# Designing a minibinder against B1L550

The target is the protein with UniProt accession B1L550.

Target sequence: MRLPEELLERARDIHSEAPSHRIKLDRVGSFGLKVPVEFKGFLLLAEADVWVSLPEGRRGVDLSRQVEAIYELSNPPKDPFSLCREAAISLLEKLNYADSSGVSIRFDAPLQDGESLKYYGVEISSIASDEIINKIRVEILGMTACPCTAELIRAYKSSEIAATHTQRSLGILEVSTKAEHPDPDKLASIIERAMSSPLRTYTKRPDEGGLVIRSLSNARLAEDVVREMIHLFLEEFGHLPEDTHILAAVRSMESVHMHDIYAERSFSLDEIRKEISSH

Starting binder: DPVEEARKYFLEAIKLILEALKLLRKGDVEEAAELYEEALELLEEALEIAIEAGNERLIKIIKRLIELVEKLIEKLEKKLKG

Backbone model:
């Protein structure tokens, strides 16, 4: 059933009124929207959040315009990075009382893994005001091997036994920049190369044995995984603006502990370059 | 570096688009239209450079933003006529 449009002339416009308490709001949004995206030839179902600032003199946000801003741009499906940026701009155009807007898009990205696929987590955002700040967070699982236990077992069993505990570890790279979003595949690659070994969707026994041997040969502390991620990031993305902010982290699901181990470093490109050059 | 030059034009175009939106809030429609046109010129320069450099991700991003700005101009022109 559709109501007559003539009613719009008779009804109060509640949203445009001043509120009883004149308090600005930082984020008023529609969260958990389902949107289609196209990524590397795949049609993926993504989850999106959209929001705007609300000035102290405006009672409410036109929520239908807010949702329209992203849905108009999502059909036909397009790449999530363009959708994110363009929706942030469209929000400011459609909701002209807002000083800022934001869009976030979350999806599982496919990555070729031999004859099959594996997936890693991607969340992107664009926040528009006087400029657009683009953020990307990539999360991918890898294998880590403990070097301390490996050395102890080596000393105990000489060269006859190479062993240590191995576990899945979640690597995280998060980048906030004025430039375009970094390529998530490159971020995922940095994380995997920093780990002791990548994880596979499946392996046959000879390949599984090789994976374990690789991880033992490349045993790393969680702290050194983070340091290696930073090193590799700077090689690939050192060209980004100096005020680009990065978080590099590892959460290791230690196979011999009841709990996880966590290591993290955040920095700007300007900050880390000064730190490295002082040594 | 050509890729860095293309990014510079791209970022400047974004700033012009956002400034045009602020002008529209104030009712400065003709000035906003001028900023949209200037943003388009910068994006077309950025696109030419990105194509020459072969940077496929940047090419896609620029082309899509050009399409958005063209729609914004068209929408604004309808308001001026109506």
């Amino acid at each position: 059933m559709r109501l007559p449009e003539e009613l719009l002339e008779r009804a109060r416009d509640i949203h445009s009124e001043a509120p009883s308490h004149r308090i600005k709001l930082d984020r008023v949004g529609s969260f958990g929207l389902k949107v289609p995206v196209e990524f590397k030839g795949f049609l993926l179902l993504a989850e999106a959040d959209v929001w705007v600032s609300l000035p102290e003199g405006r009672r409410g946000v036109d929520l239908s315009r807010q949702v329209e801003a992203i849905y108009e741009l999502s059909n036909p499906p397009k790449d999530p990075f363009s959708l994110c940026r363009e929706a942030a701009i469209s929000l400011l155009e459609k909701l002209n009382y807002a000083d800022s807007s934001g869009v976030s898009i979350r999806f599982d990205a496919p990555l070729q893994d031999g004859e099959s696929l594996k997936y890693y987590g991607v969340e992107i955002s664009s926040i528009a005001s006087d400029e657009i700040i683009n953020k990307i967070r990539v999360e991918i699982l890898g294998m880590t091997a403990c070097p301390c236990t490996a050395e102890l077992i080596r000393a105990y069993k000489s060269s006859e036994i190479a062993a240590t505990h191995t576990q899945r570890s979640l690597g995280i790279l998060e980048v906030s920049t004025k430039a375009e979003h970094p390529d998530p595949d490159k971020l995922a690659s940095i994380i995997e190369r920093a780990m002791s070994s990548p994880l596979r969707t499946y392996t046959k026994r000879p390949d599984e044995g090789g994976l374990v041997i690789r991880s033992l040969s490349n045993a790393r502390l969680a702290e050194d995984v983070v340091r290696e991620m930073i090193h590799l990031f700077l090689e690939e993305f050192g060209h980004l603006p100096e005020d680009t902010h990065i978080l590099a982290a590892v959460r290791s699901m230690e196979s011999v502990h009841m709990h996880d181990i966590y290591a993290e470093r955040s920095f700007s490109l300007d900050e880390i370059r000064k730190e490295i050059s002082s040594h | 570096d050509p890729v860095e030059e293309a990014r510079k034009y791209f970022l400047e175009a974004i700033k012009l688009i956002l400034e045009a939106l602020k002008l529209l809030r104030k009712g400065d429609v003709e000035e906003a239209a001028e900023l949209y046109e200037e943003a388009l010129e910068l994006l077309e320069e950025a696109l030419e450079i990105a194509i020459e450099a072969g940077n496929e991700r940047l090419i896609k991003i620029i082309k899509r933003l050009i399409e958005l700005v063209e729609k914004l101009i068209e929408k604004l022109e309808k308001k001026l006529k109506g």

All structures and outcomes here come from computational prediction rather than measurement, so real binding may differ.

## Variant 1

What do p.Arg57Glu and p.Arg64Leu, both in helix 3, do to the starting binder?

Prediction: They are expected to weaken binding greatly. Arg57 originally hydrogen-bonds to the backbone of target His181, and Arg64 forms a salt bridge with target Asp79. Without them the binder cannot be placed reliably, perhaps because it has lost its polar anchors. The starting design remains the incumbent.

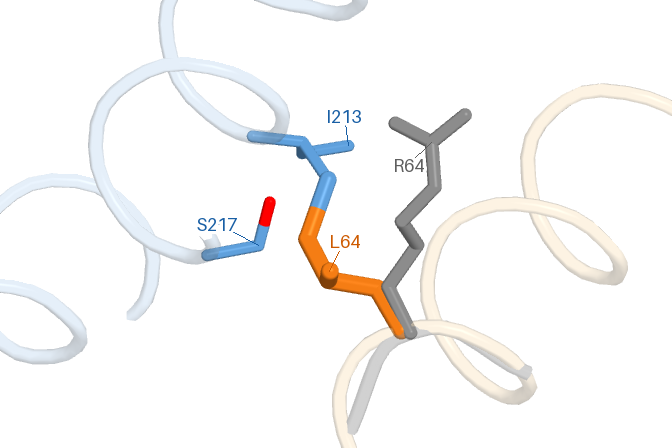
Superimposed binders show p.Arg64Leu with target Ile213 and Ser217 (old side chain gray, new orange, target residues blue). Dashes in these pictures mark polar contacts in a single prediction; some don't hold up in repeat predictions, and the text doesn't count them.

## Variant 2

What if p.Leu11Arg and p.Lys15Arg, in helix 1, accompany p.Arg57Glu and p.Arg64Leu?

Prediction: This variant ranks better and becomes the incumbent. Leu11 only grazes target Lys178 and Ala179, whereas Arg11 forms a salt bridge with target Glu180. Arg15 just brushes target Asp130, Glu57 makes no lasting contact, and Leu64 rests against target Lys178. Only the helix 1 pair separates this design from variant 1, and the new salt bridge is its likeliest contribution.

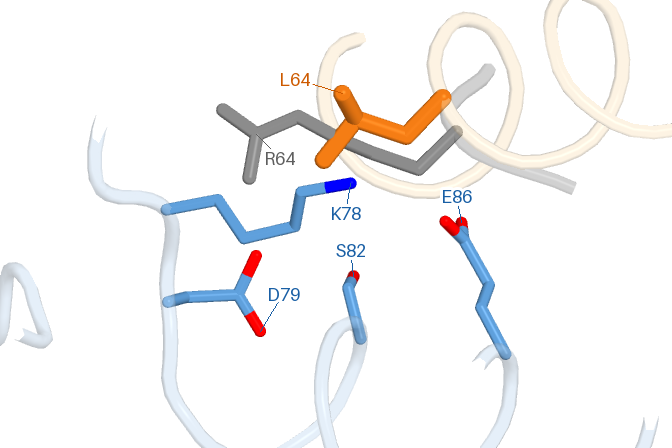
The p.Arg64Leu substitution is shown with target Lys78, Asp79, Ser82 and Glu86.

## Variant 3

How does the incumbent respond to p.Arg11Leu, p.Arg15Lys and p.Leu18Phe?

Prediction: Binding is predicted to weaken sharply, so none is kept. Position 11 can no longer pair with target Glu180, and a bulky ring replaces Leu18, which lies against target Asp130, Glu131 and Ile132. No dependable binding arrangement emerges, and the ring's own effect is unclear.

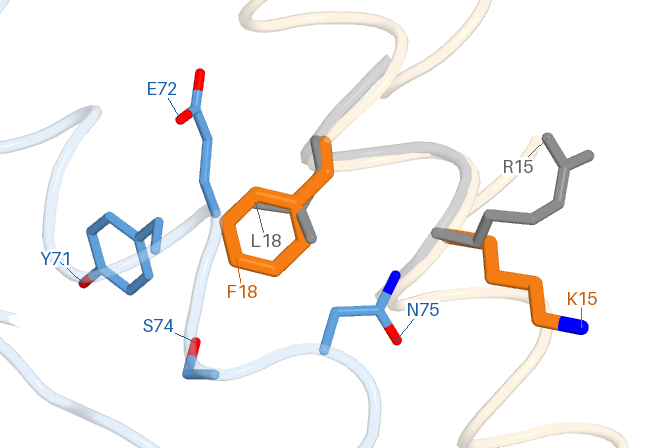
Superimposed binders show p.Leu18Phe and p.Arg15Lys with target Tyr71, Glu72, Ser74 and Asn75.

## Variant 4

What follows from p.Arg11Leu, p.Arg15Lys and p.Leu18Ile?

Prediction: The variant ranks far worse and is dropped. Isoleucine keeps position 18 hydrophobic, yet the binder's placement is again uncertain. The reversions at 11 and 15 recreate variant 1, which could explain the result whatever occupies position 18.

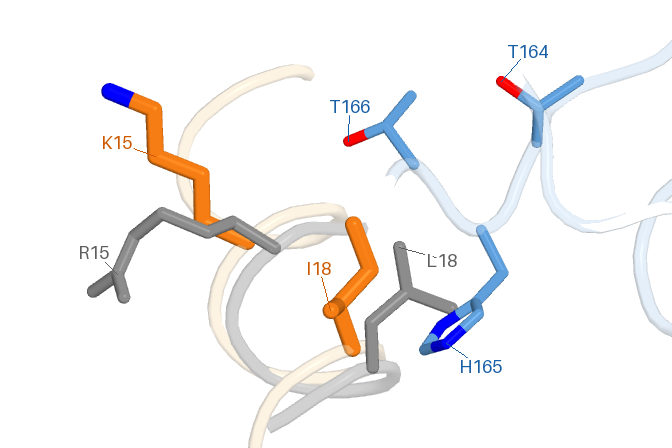
Superimposed binders show p.Leu18Ile and p.Arg15Lys with target Thr164, His165 and Thr166.

## Variant 5

How do p.Arg11Leu, p.Arg15Lys and p.Leu68Tyr fare together?

Prediction: Much weaker binding is expected, and the incumbent stays. Leu68, in helix 3, sits against target Glu86 and Ile89. Tyrosine might crowd that spot, but the modelled complex is too uncertain to tell, and the shared reversions may be explanation enough.

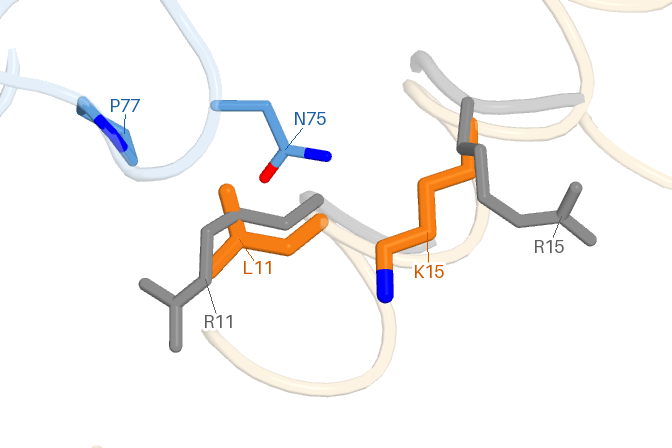
Superimposed binders show p.Arg11Leu and p.Arg15Lys with target Asn75 and Pro77.

## Variant 6

What happens with p.Arg11Leu, p.Arg15Lys and p.Glu57Arg?

Prediction: This combination ranks far worse and is discarded. Restoring Arg57 does not recover a well-defined complex. The sequence differs from the start only by Leu64, suggesting that giving up the salt bridge to target Asp79 needs compensation elsewhere.

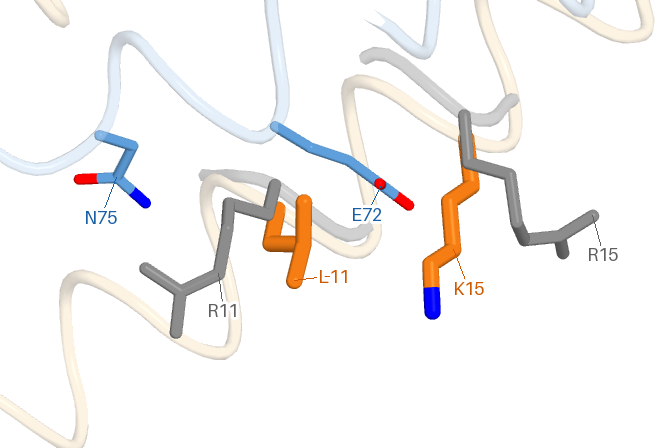
Superimposed binders show p.Arg11Leu and p.Arg15Lys with target Glu72 and Asn75.

## Variant 7

What is the effect of p.Phe10Tyr, p.Arg11Met, p.Leu21Ile and p.Ile61Arg?

Prediction: Together they are predicted to strengthen binding, and all are carried forward. Tyr10 keeps the ring's contacts with target Arg85 and Glu180 and adds a hydrogen bond to that arginine. Met11 trades a salt bridge for packing against target Ala179 and Glu180, while Ile21, like leucine, meets target Glu93.

In helix 3, Arg61 replaces a marginal contact with salt bridges to target Asp79 and Glu180, despite the positive target Arg85 nearby. It may take over the anchoring role of Arg11, though no substitution is tested alone.

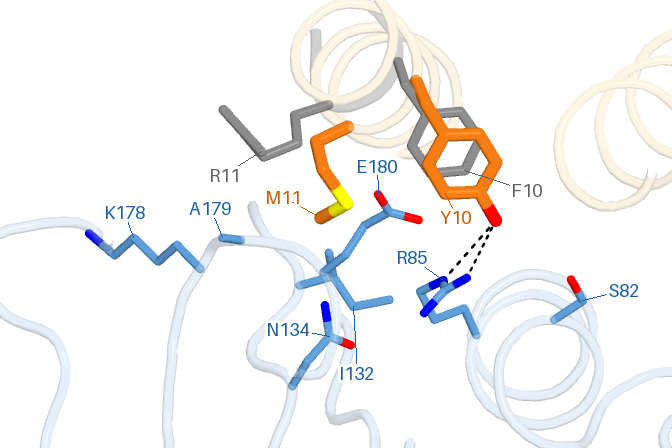
The p.Arg11Met and p.Phe10Tyr substitutions are shown with target residues including Arg85, Ala179 and Glu180.

## Variant 8

What does p.Ile21Leu do on its own?

Prediction: The ranking is essentially unchanged, so Ile21 stays. Either isomer lies against target Glu93. Binder Arg25 loses hydrogen bonds to the backbone of target Leu92, Asn96 and Ala98, suggesting that these are not decisive.

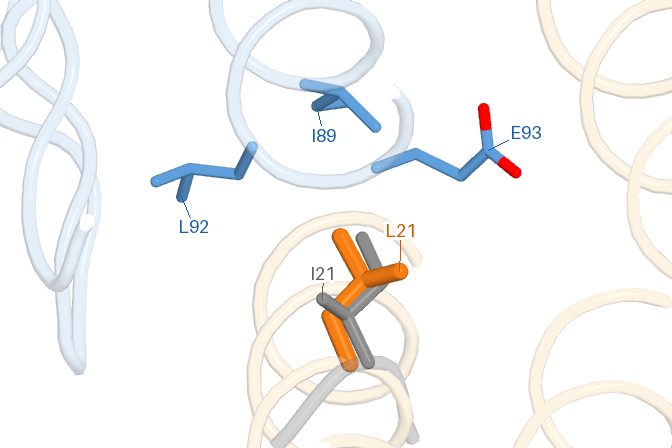
The p.Ile21Leu substitution is shown with target Ile89, Leu92 and Glu93.

## Variant 9

How do p.Arg7Trp and p.Arg15Lys, both in helix 1, affect the design?

Prediction: Expected binding hardly changes, and neither is adopted. Trp7 keeps contact with target Glu180 but cannot form arginine's salt bridge. Binder Arg61 also loses its bridge to that glutamate, while settling against target Asp79. Position 15 remains peripheral.

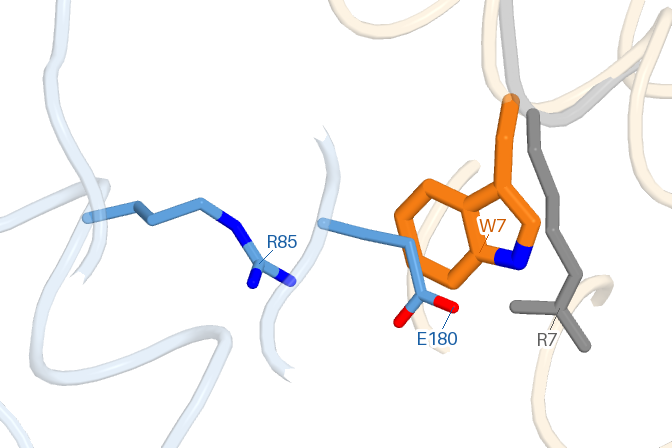
The p.Arg7Trp substitution is shown with target Arg85 and Glu180.

## Variant 10

What comes of pairing p.Arg7Trp with p.Lys71Arg?

Prediction: The pair ranks about level with the incumbent, which stays. Trp7 lies against target Arg85 and Glu180, so packing may offset the lost charge pairing. In helix 3, Lys71 has no stable target partner, and Arg71 only skims target Leu73.

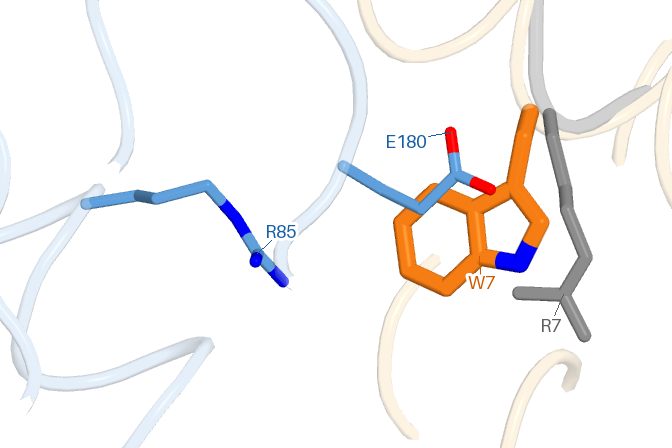
Target Arg85 and Glu180 are drawn with p.Arg7Trp.

## Variant 11

Where do p.Arg7Trp, p.Ile21Leu and p.Ile51Lys leave the design?

Prediction: Binding is predicted to stay about the same, and none is retained. Trp7 again swaps a salt bridge for packing, and Leu21 reaches target Leu92 as well as Glu93. Position 51, in helix 2, has no consistent target contact with either side chain.

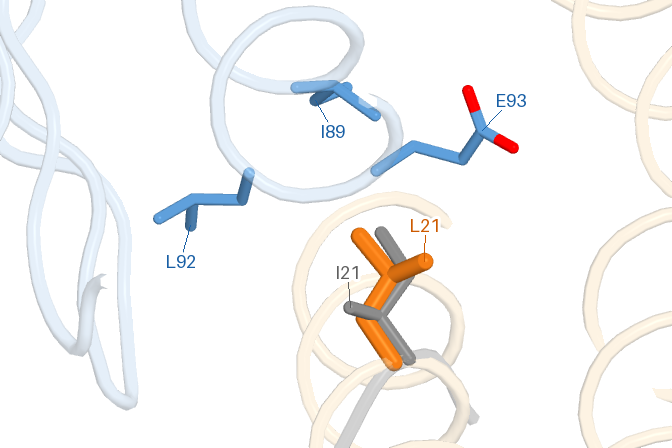
Target Ile89, Leu92 and Glu93 are drawn with p.Ile21Leu.

## Variant 12

What results from p.Glu4Arg, p.Arg7Trp and p.Lys22Arg, all in helix 1?

Prediction: The variant ranks slightly better and becomes the incumbent. Glu4 scarcely reaches target His239, whereas Arg4 lies against it and forms a hydrogen bond. Arg22 keeps lysine's salt bridge to target Asp130 but loses its hydrogen bond to the backbone of target Asp99. Trp7 meets target Arg85 and Glu180 as in variants 10 and 11, so the small gain plausibly involves one of the arginines, though neither is isolated.

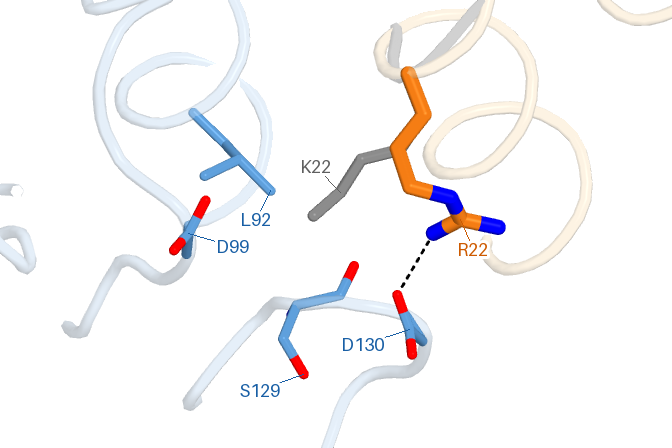
The p.Lys22Arg substitution is shown with target Leu92, Asp99, Ser129 and Asp130.

## Variant 13

How does the design fare with p.Arg25Trp and p.Leu64Lys?

Prediction: They are predicted to weaken binding severely, and both are rejected. The binder has no trustworthy placement. Tryptophan cannot reproduce Arg25's hydrogen bonds to the backbone of target Leu92, Asn96 and Ala98, and Lys64 may repel target Lys78, against which leucine rests. Either or both could be responsible.

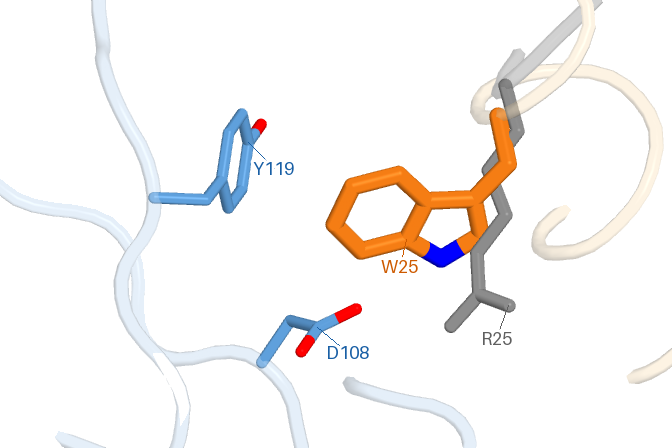
Superimposed binders show p.Arg25Trp with target Asp108 and Tyr119.

## Variant 14

What does p.Lys75Asn do in helix 3?

Prediction: It ranks about the same, so Lys75 stays. Lysine forms a salt bridge with target Glu93 but sits near the positive target Arg65 and Lys94. Asparagine hydrogen-bonds to the same glutamate, so lost attraction and relieved repulsion may cancel.

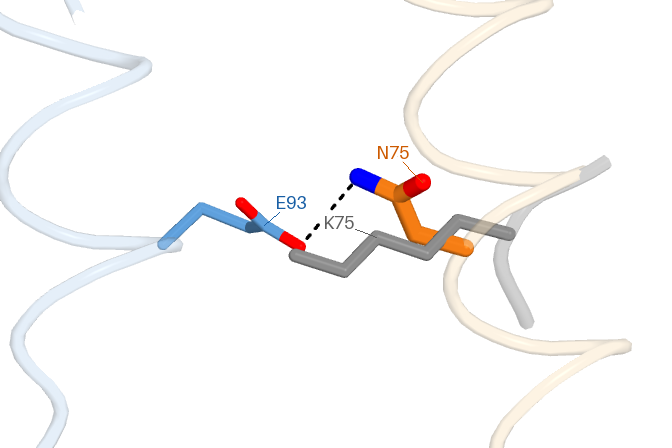
The p.Lys75Asn substitution is shown with target Glu93.

## What the target wants

Variant 12 is the best design overall and ranks far better than the start.

Final binder: DPVREAWKYYMEAIRLILEAIRLLRKGDVEEAAELYEEALELLEEALEIAIEAGNEELIKRIKLLIELVEKLIEKLEKKLKG

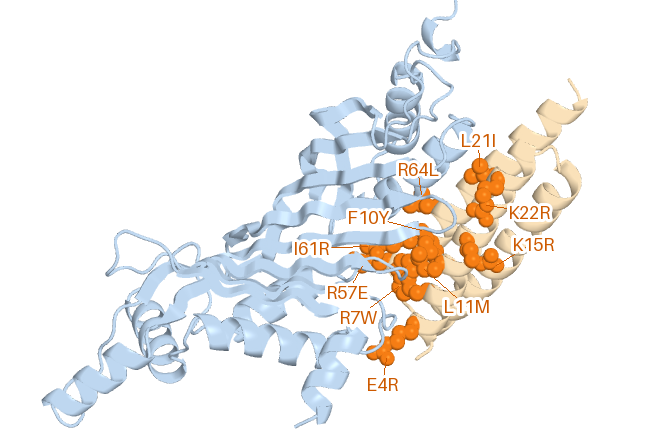
The final complex shows the target in pale blue, the binder in pale orange and side chains that differ from the start as orange spheres.

The predictions favor an interface built from binder helices 1 and 3. Aliphatic Ile14, Leu18, Ile21, Leu68 and Leu72 cover the target around Ile89, Glu93 and Ile132. Aromatic Trp7 and Tyr10, with flexible Met11, cover target Arg85 and Glu180. Around these, the favored design places arginines at binder positions 4, 22, 25 and 61, facing target His239, Asp130, the backbone near Asn96, and Asp79, respectively.

There appears to be latitude for arginine at binder position 7, leucine at 21 and asparagine at 75. The predictions disfavor combining Trp25 with Lys64. They also disfavor Leu64 alongside Leu11 and Lys15: every well-ranked design with Leu64 has an arginine at 11 or 61 paired with target Glu180 or Asp79.